# Substitutions in a nanobody designed against an Abi family protein

The target was an Abi family protein from Enterobacterales, possibly a single domain of it: MPTTLYSKPYRTPADLINDLKSKKLEFLDEAEAENTLSQISYYHFKIYLHPLLDPASPGGKHYRKDEYFEYGVELYRFDEKLRVLLFGVIARRLC

The starting binder was a 113-residue nanobody (VHH): QVQLQESGGGLVQPGGSLRLSCAASGTIIDLSVFGWYRQAPGKERELVASIFFLGRIIYAESVEGRFTISRDNVKNTLYLQMNSLKPEDTAMYYCRDRGSDSWGQGTQVTVSS

Residues were numbered sequentially along each chain, without an antibody scheme. The starting site combined the target's helical Tyr71, Glu74 and Phe78 with loop residues including Leu28, Asp66 and Glu67. The binder's CDR2 mainly met the helical residues, while CDR3 and the framework reached the acidic loop. All structures, and all gains, losses and ties in binding, were computed rather than measured. Each mutant was made from, and compared with, the best binder so far, termed the working design.

## Histidine in place of Arg96

With histidine in place of Arg96, predicted binding worsened. The arginine had formed a salt bridge with target Glu67 and a hydrogen bond to the backbone of target Asp66. The mutant could not be placed reliably, but a shorter, mostly neutral histidine probably suited this acidic loop less well.

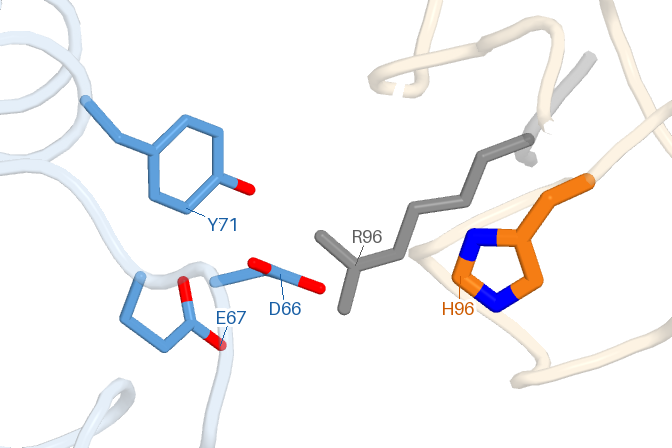
Histidine in place of Arg96 near target Asp66, Glu67 and Tyr71, with the old side chain gray, the new one orange and target residues blue. Throughout, dashed lines are the polar contacts of just the one model drawn; the text goes by what most predictions agree on, which may be fewer bonds.

## Isoleucine in place of Phe52 and asparagine in place of Arg98

Introducing isoleucine in place of Phe52 and asparagine in place of Arg98 loosened the modelled grip on the target. Phe52 had rested against target Tyr71 and Glu74. Arg98 had contacted target Tyr71 and paired with Glu67, close to the like charge of Arg64. The mutant's pose was uncertain, and the two effects could not be separated.

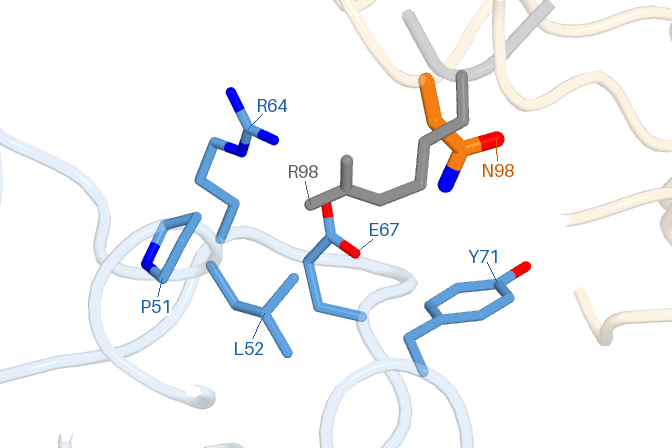
Asparagine in place of Arg98, with target Pro51, Leu52, Arg64, Glu67 and Tyr71.

## Methionine in place of Phe34

The mutant with methionine in place of Phe34 was predicted to be roughly equivalent to the working design, which was retained. This CDR1 phenylalanine had made no consistent target contact, perhaps explaining the tie, although the mutant yielded no dependable pose.

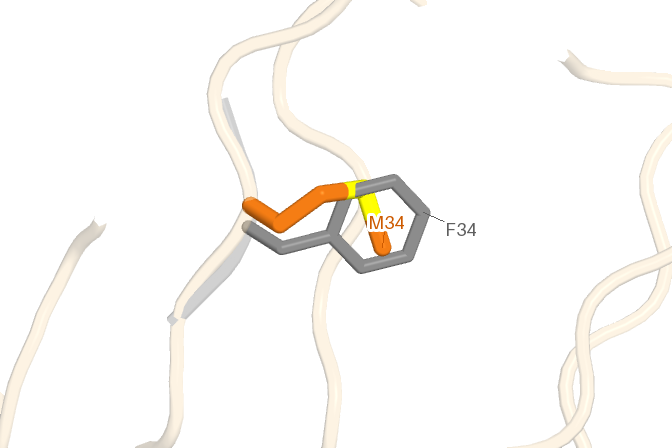
Methionine in place of Phe34, with no target residue near enough to draw.

## Asparagine in place of Phe52

With asparagine in place of Phe52, the predicted binding advantage went to the working design. The mutant's contacts could not be assigned, but a small polar amide probably covered target Tyr71 and Glu74 less well than the aromatic ring had.

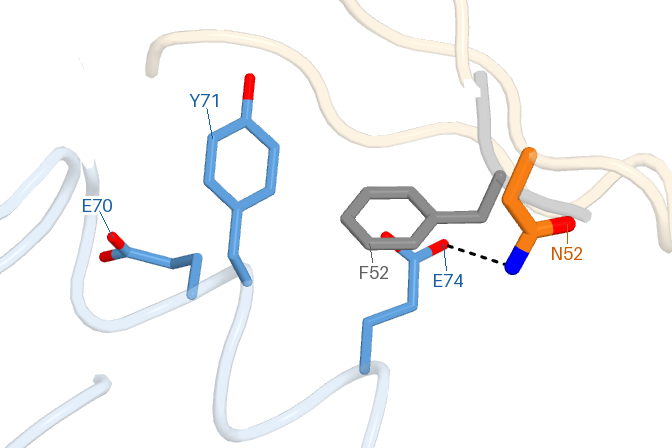
Asparagine in place of Phe52, beside target Glu70, Tyr71 and Glu74.

## Threonine in place of Arg96

Carrying threonine in place of Arg96, the binder formed a modelled complex that appeared less stable, and its placement was unresolved. Like histidine, threonine lacked the length and full charge with which arginine had reached target Glu67 and the Asp66 backbone, suggesting a shared cause.

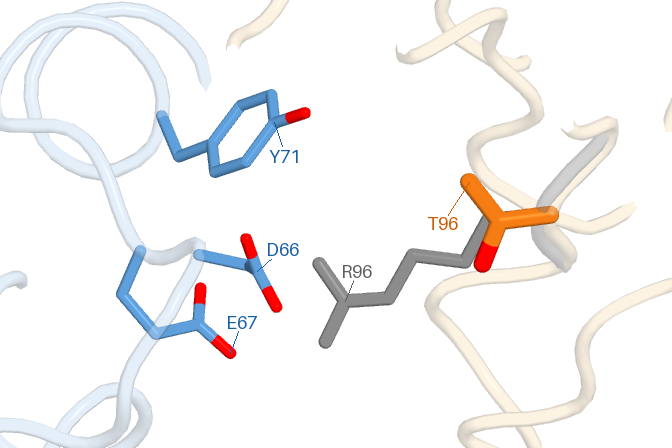
Threonine in place of Arg96, overlaid on the working design's pose, with target Asp66, Glu67 and Tyr71.

## Isoleucine in place of Val33

Compared with the working design, the binder with isoleucine in place of Val33 showed essentially no change in predicted affinity. Both CDR1 side chains only grazed target Tyr71, so the extra carbon apparently added little. Valine was retained.

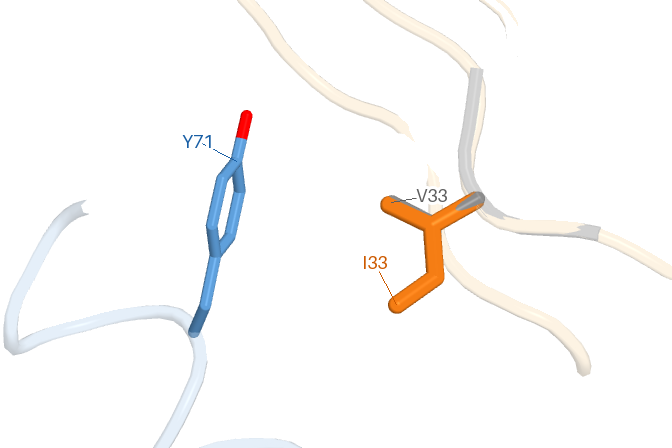
Isoleucine in place of Val33, near target Tyr71.

## Glycine in place of Leu54 and isoleucine in place of Arg98

With glycine in place of Leu54 and isoleucine in place of Arg98, predicted binding improved greatly, and this mutant became the working design. Leu54 had lain against target Phe78, whereas Gly54 only brushed target Glu74. In CDR3, Ile98 kept the contact with target Tyr71, shedding both the salt bridge to Glu67 and the like-charge approach to Arg64.

The binder also shifted. Its Val33 settled against target Tyr71 and Glu74, its Leu47 backbone gained a hydrogen bond to target Asp66, and its Tyr37 lost contact with target Asp66 and Tyr71. Reduced repulsion and bulk may have allowed better seating, but neither substitution could be credited alone.

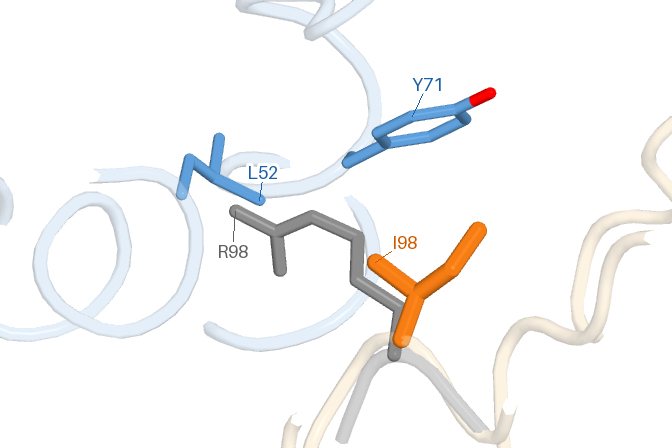
Isoleucine in place of Arg98, with the previous binder overlaid on the new pose beside target Leu52 and Tyr71.

## Isoleucine in place of Phe53

Introducing isoleucine in place of Phe53 greatly tightened the modelled grip, and the substitution was carried forward. The phenylalanine side chain had leaned on target Phe78; isoleucine fitted against both Phe78 and Glu74, while binder Val33 additionally reached target Leu75. The more compact hydrophobic residue may have let the binder sit closer to the helix.

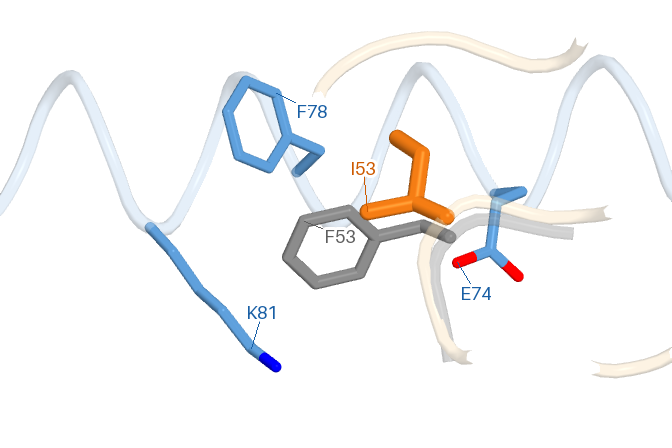
Isoleucine in place of Phe53, with target Glu74, Phe78 and Lys81.

## Valine in place of Gly99

The mutant with valine in place of Gly99 was predicted to be far worse than the working design. Glycine had skimmed target Pro51 and Leu75. Valine made fuller contact with Leu75, and binder Arg56 gained a salt bridge to target Glu32. However, binder Val33 lost target Leu75, and binder Arg96 and Asp101 lost their contacts with target Pro51. Branching next to the backbone may have displaced these neighbours.

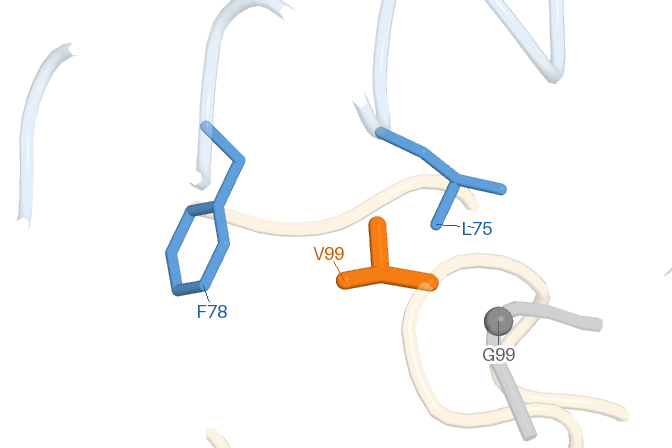
Valine in place of Gly99, beside target Leu75 and Phe78.

## Isoleucine in place of Val33 in the shifted pose

Isoleucine in place of Val33, set against the updated working design, gave an approximate tie in predicted binding and was not adopted. Both residues nestled against target Tyr71, Glu74 and Leu75, suggesting that this position tolerated slightly more bulk without benefiting from it.

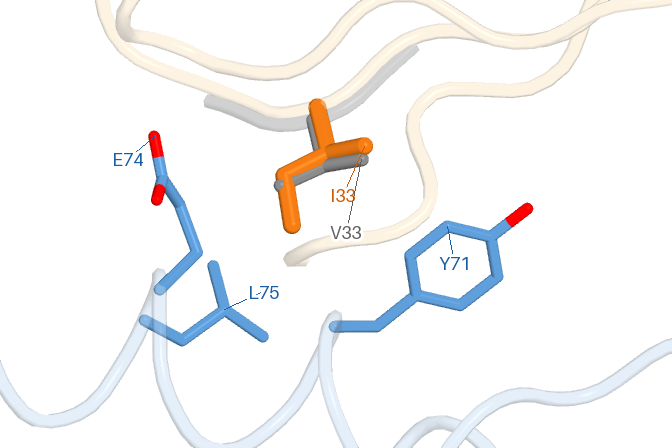
Isoleucine in place of Val33, with target Tyr71, Glu74 and Leu75.

## Proline in place of Val33 and leucine in place of Phe52

With the binder carrying proline in place of Val33 and leucine in place of Phe52, the modelled complex appeared much less stable. Both positions still met target Tyr71, but Pro33 lost target Glu74 and Leu52 lost target Glu70. Binder Arg56 gained contacts with target Leu28 and Glu32. Thinner coverage of the helix may have outweighed these gains, though each substitution's share was unknown.

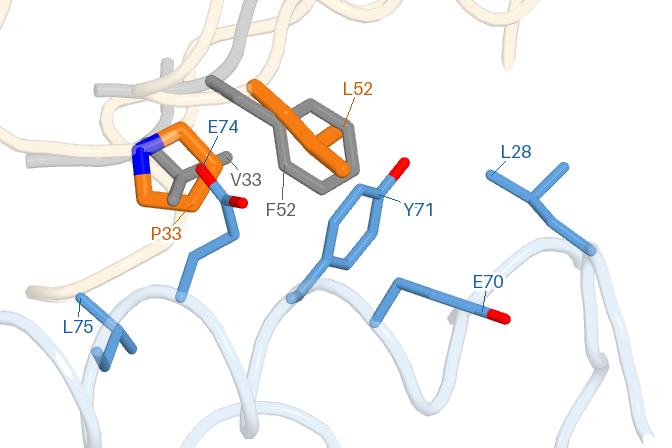
Proline in place of Val33 and leucine in place of Phe52, with target Leu28, Glu70, Tyr71, Glu74 and Leu75.

## Arginine in place of Gly99

Relative to the working design, the binder with arginine in place of Gly99 showed a gain in predicted affinity and was carried forward. Arginine lay along target Leu75 and formed a salt bridge with target Asp79. Unlike valine, it offered a long, flexible stem, which plausibly crossed the hydrophobic surface without crowding and delivered a complementary charge.

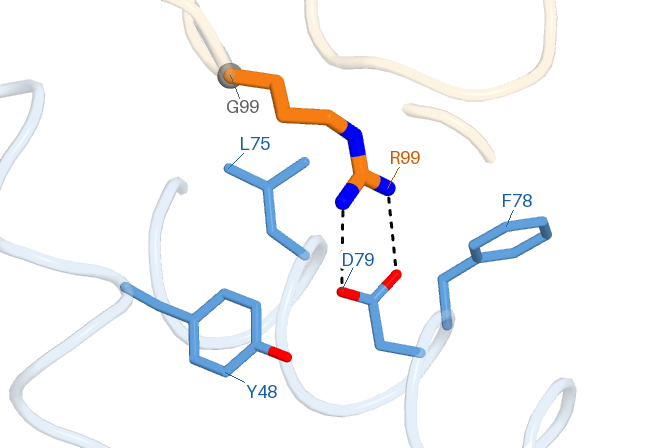
Arginine in place of Gly99, with target Tyr48, Leu75, Phe78 and Asp79.

## Leucine in place of Ser32 and tyrosine in place of Phe52

With leucine in place of Ser32 and tyrosine in place of Phe52, predicted binding became much worse. Ser32 had scarcely reached target Leu75, while Phe52 had covered target Glu70, Tyr71 and Glu74. Leucine's bulk or burial of the tyrosine hydroxyl could have been costly, but no reliable pose was available to distinguish these explanations.

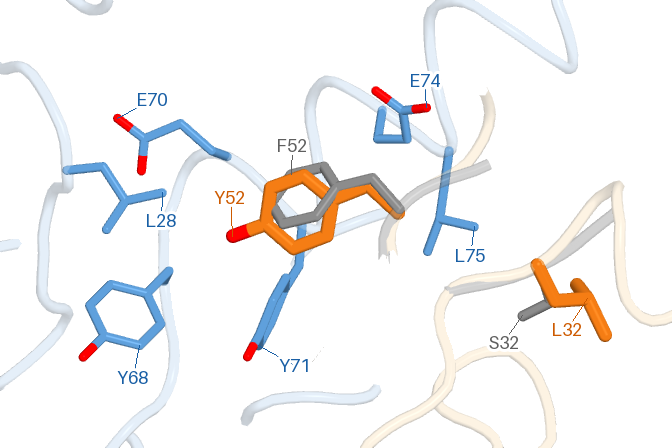
Leucine in place of Ser32 and tyrosine in place of Phe52, overlaid on the working design's pose near target Glu70, Tyr71, Glu74 and Leu75.

## Proline in place of Asp101

Introducing proline in place of Asp101 weakened the modelled grip. The CDR3 aspartate had rested on target Pro51 and formed a salt bridge with target Arg64, whereas proline made no persistent contact. Losing that charge pair probably contributed, particularly as binder Arg96 also lay near the positively charged Arg64.

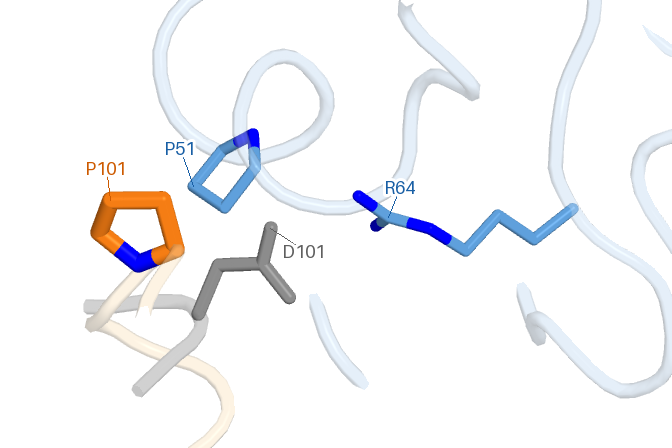
Proline in place of Asp101, near target Pro51 and Arg64.

## Arginine in place of Phe52 and methionine in place of Arg96

The mutant with arginine in place of Phe52 and methionine in place of Arg96 was predicted to bind far worse, and its orientation was uncertain. It lacked both the ring that had covered target Tyr71 and the side chain that had bonded to target Glu67 and the Pro51 backbone. Earlier single substitutions at these positions suggested that either loss could have contributed.

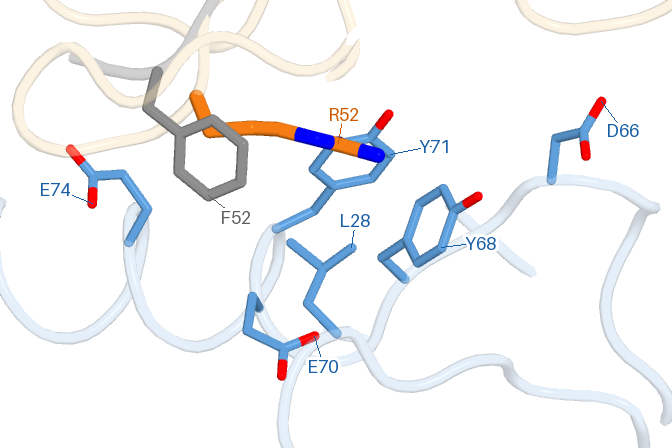
Arginine in place of Phe52, overlaid on the working design's pose near target Asp66, Tyr68, Glu70, Tyr71 and Glu74.

## Proline in place of Ile53

With proline in place of Ile53, the predicted advantage went to the working design by a wide margin. Isoleucine had contacted target Glu74 and Phe78 and made a backbone hydrogen bond to Glu74. Proline kept only a glancing contact with Glu74, and binder Gly54 also lost its backbone hydrogen bond to that residue. Proline's missing amide hydrogen and rigid ring probably disrupted this anchor.

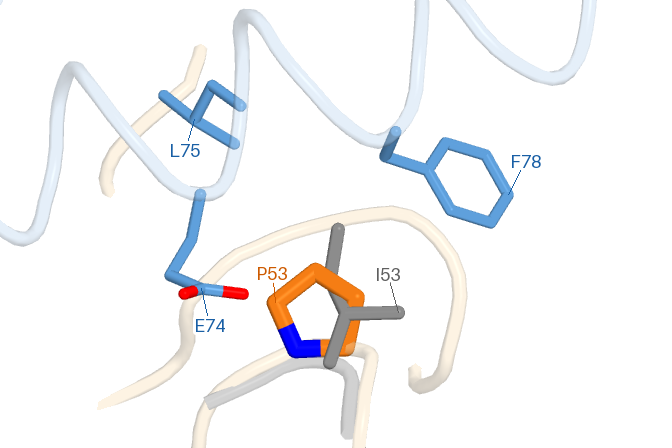
Proline in place of Ile53, with target Glu74, Leu75 and Phe78.

## The final design and the target's preferences

The best design carried glycine in place of Leu54, isoleucine in place of both Phe53 and Arg98, and arginine in place of Gly99. It was predicted to bind far better than the starting nanobody, with a confidently modelled interface.

Its sequence was: QVQLQESGGGLVQPGGSLRLSCAASGTIIDLSVFGWYRQAPGKERELVASIFIGGRIIYAESVEGRFTISRDNVKNTLYLQMNSLKPEDTAMYYCRDIRSDSWGQGTQVTVSS

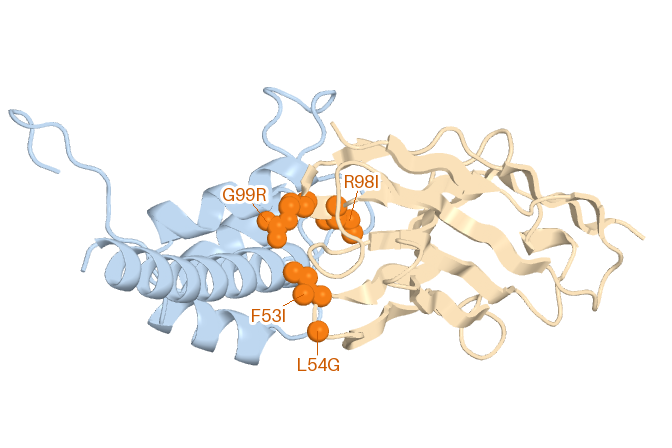
The final complex, with the target pale blue, the binder pale orange and side chains differing from the start as orange spheres.

The predictions favored hydrophobic coverage of target Tyr71, Glu74, Leu75 and Phe78. The binder supplied this through phenylalanine at 52, valine or isoleucine at 33, and isoleucine at 53 and 98, the last introduced only together with Gly54. The backbones at 53 and 54 hydrogen-bonded to target Glu74. Around this patch, the models favored complementary charges, pairing binder Arg96, Arg99 and Asp101 with target Glu67, Asp79 and Arg64, respectively.

They disfavored proline at binder positions 53 and 101, valine at 99, and every tested mutant that replaced Phe52 or Arg96. Added contacts appeared most useful when they left neighbouring interactions intact.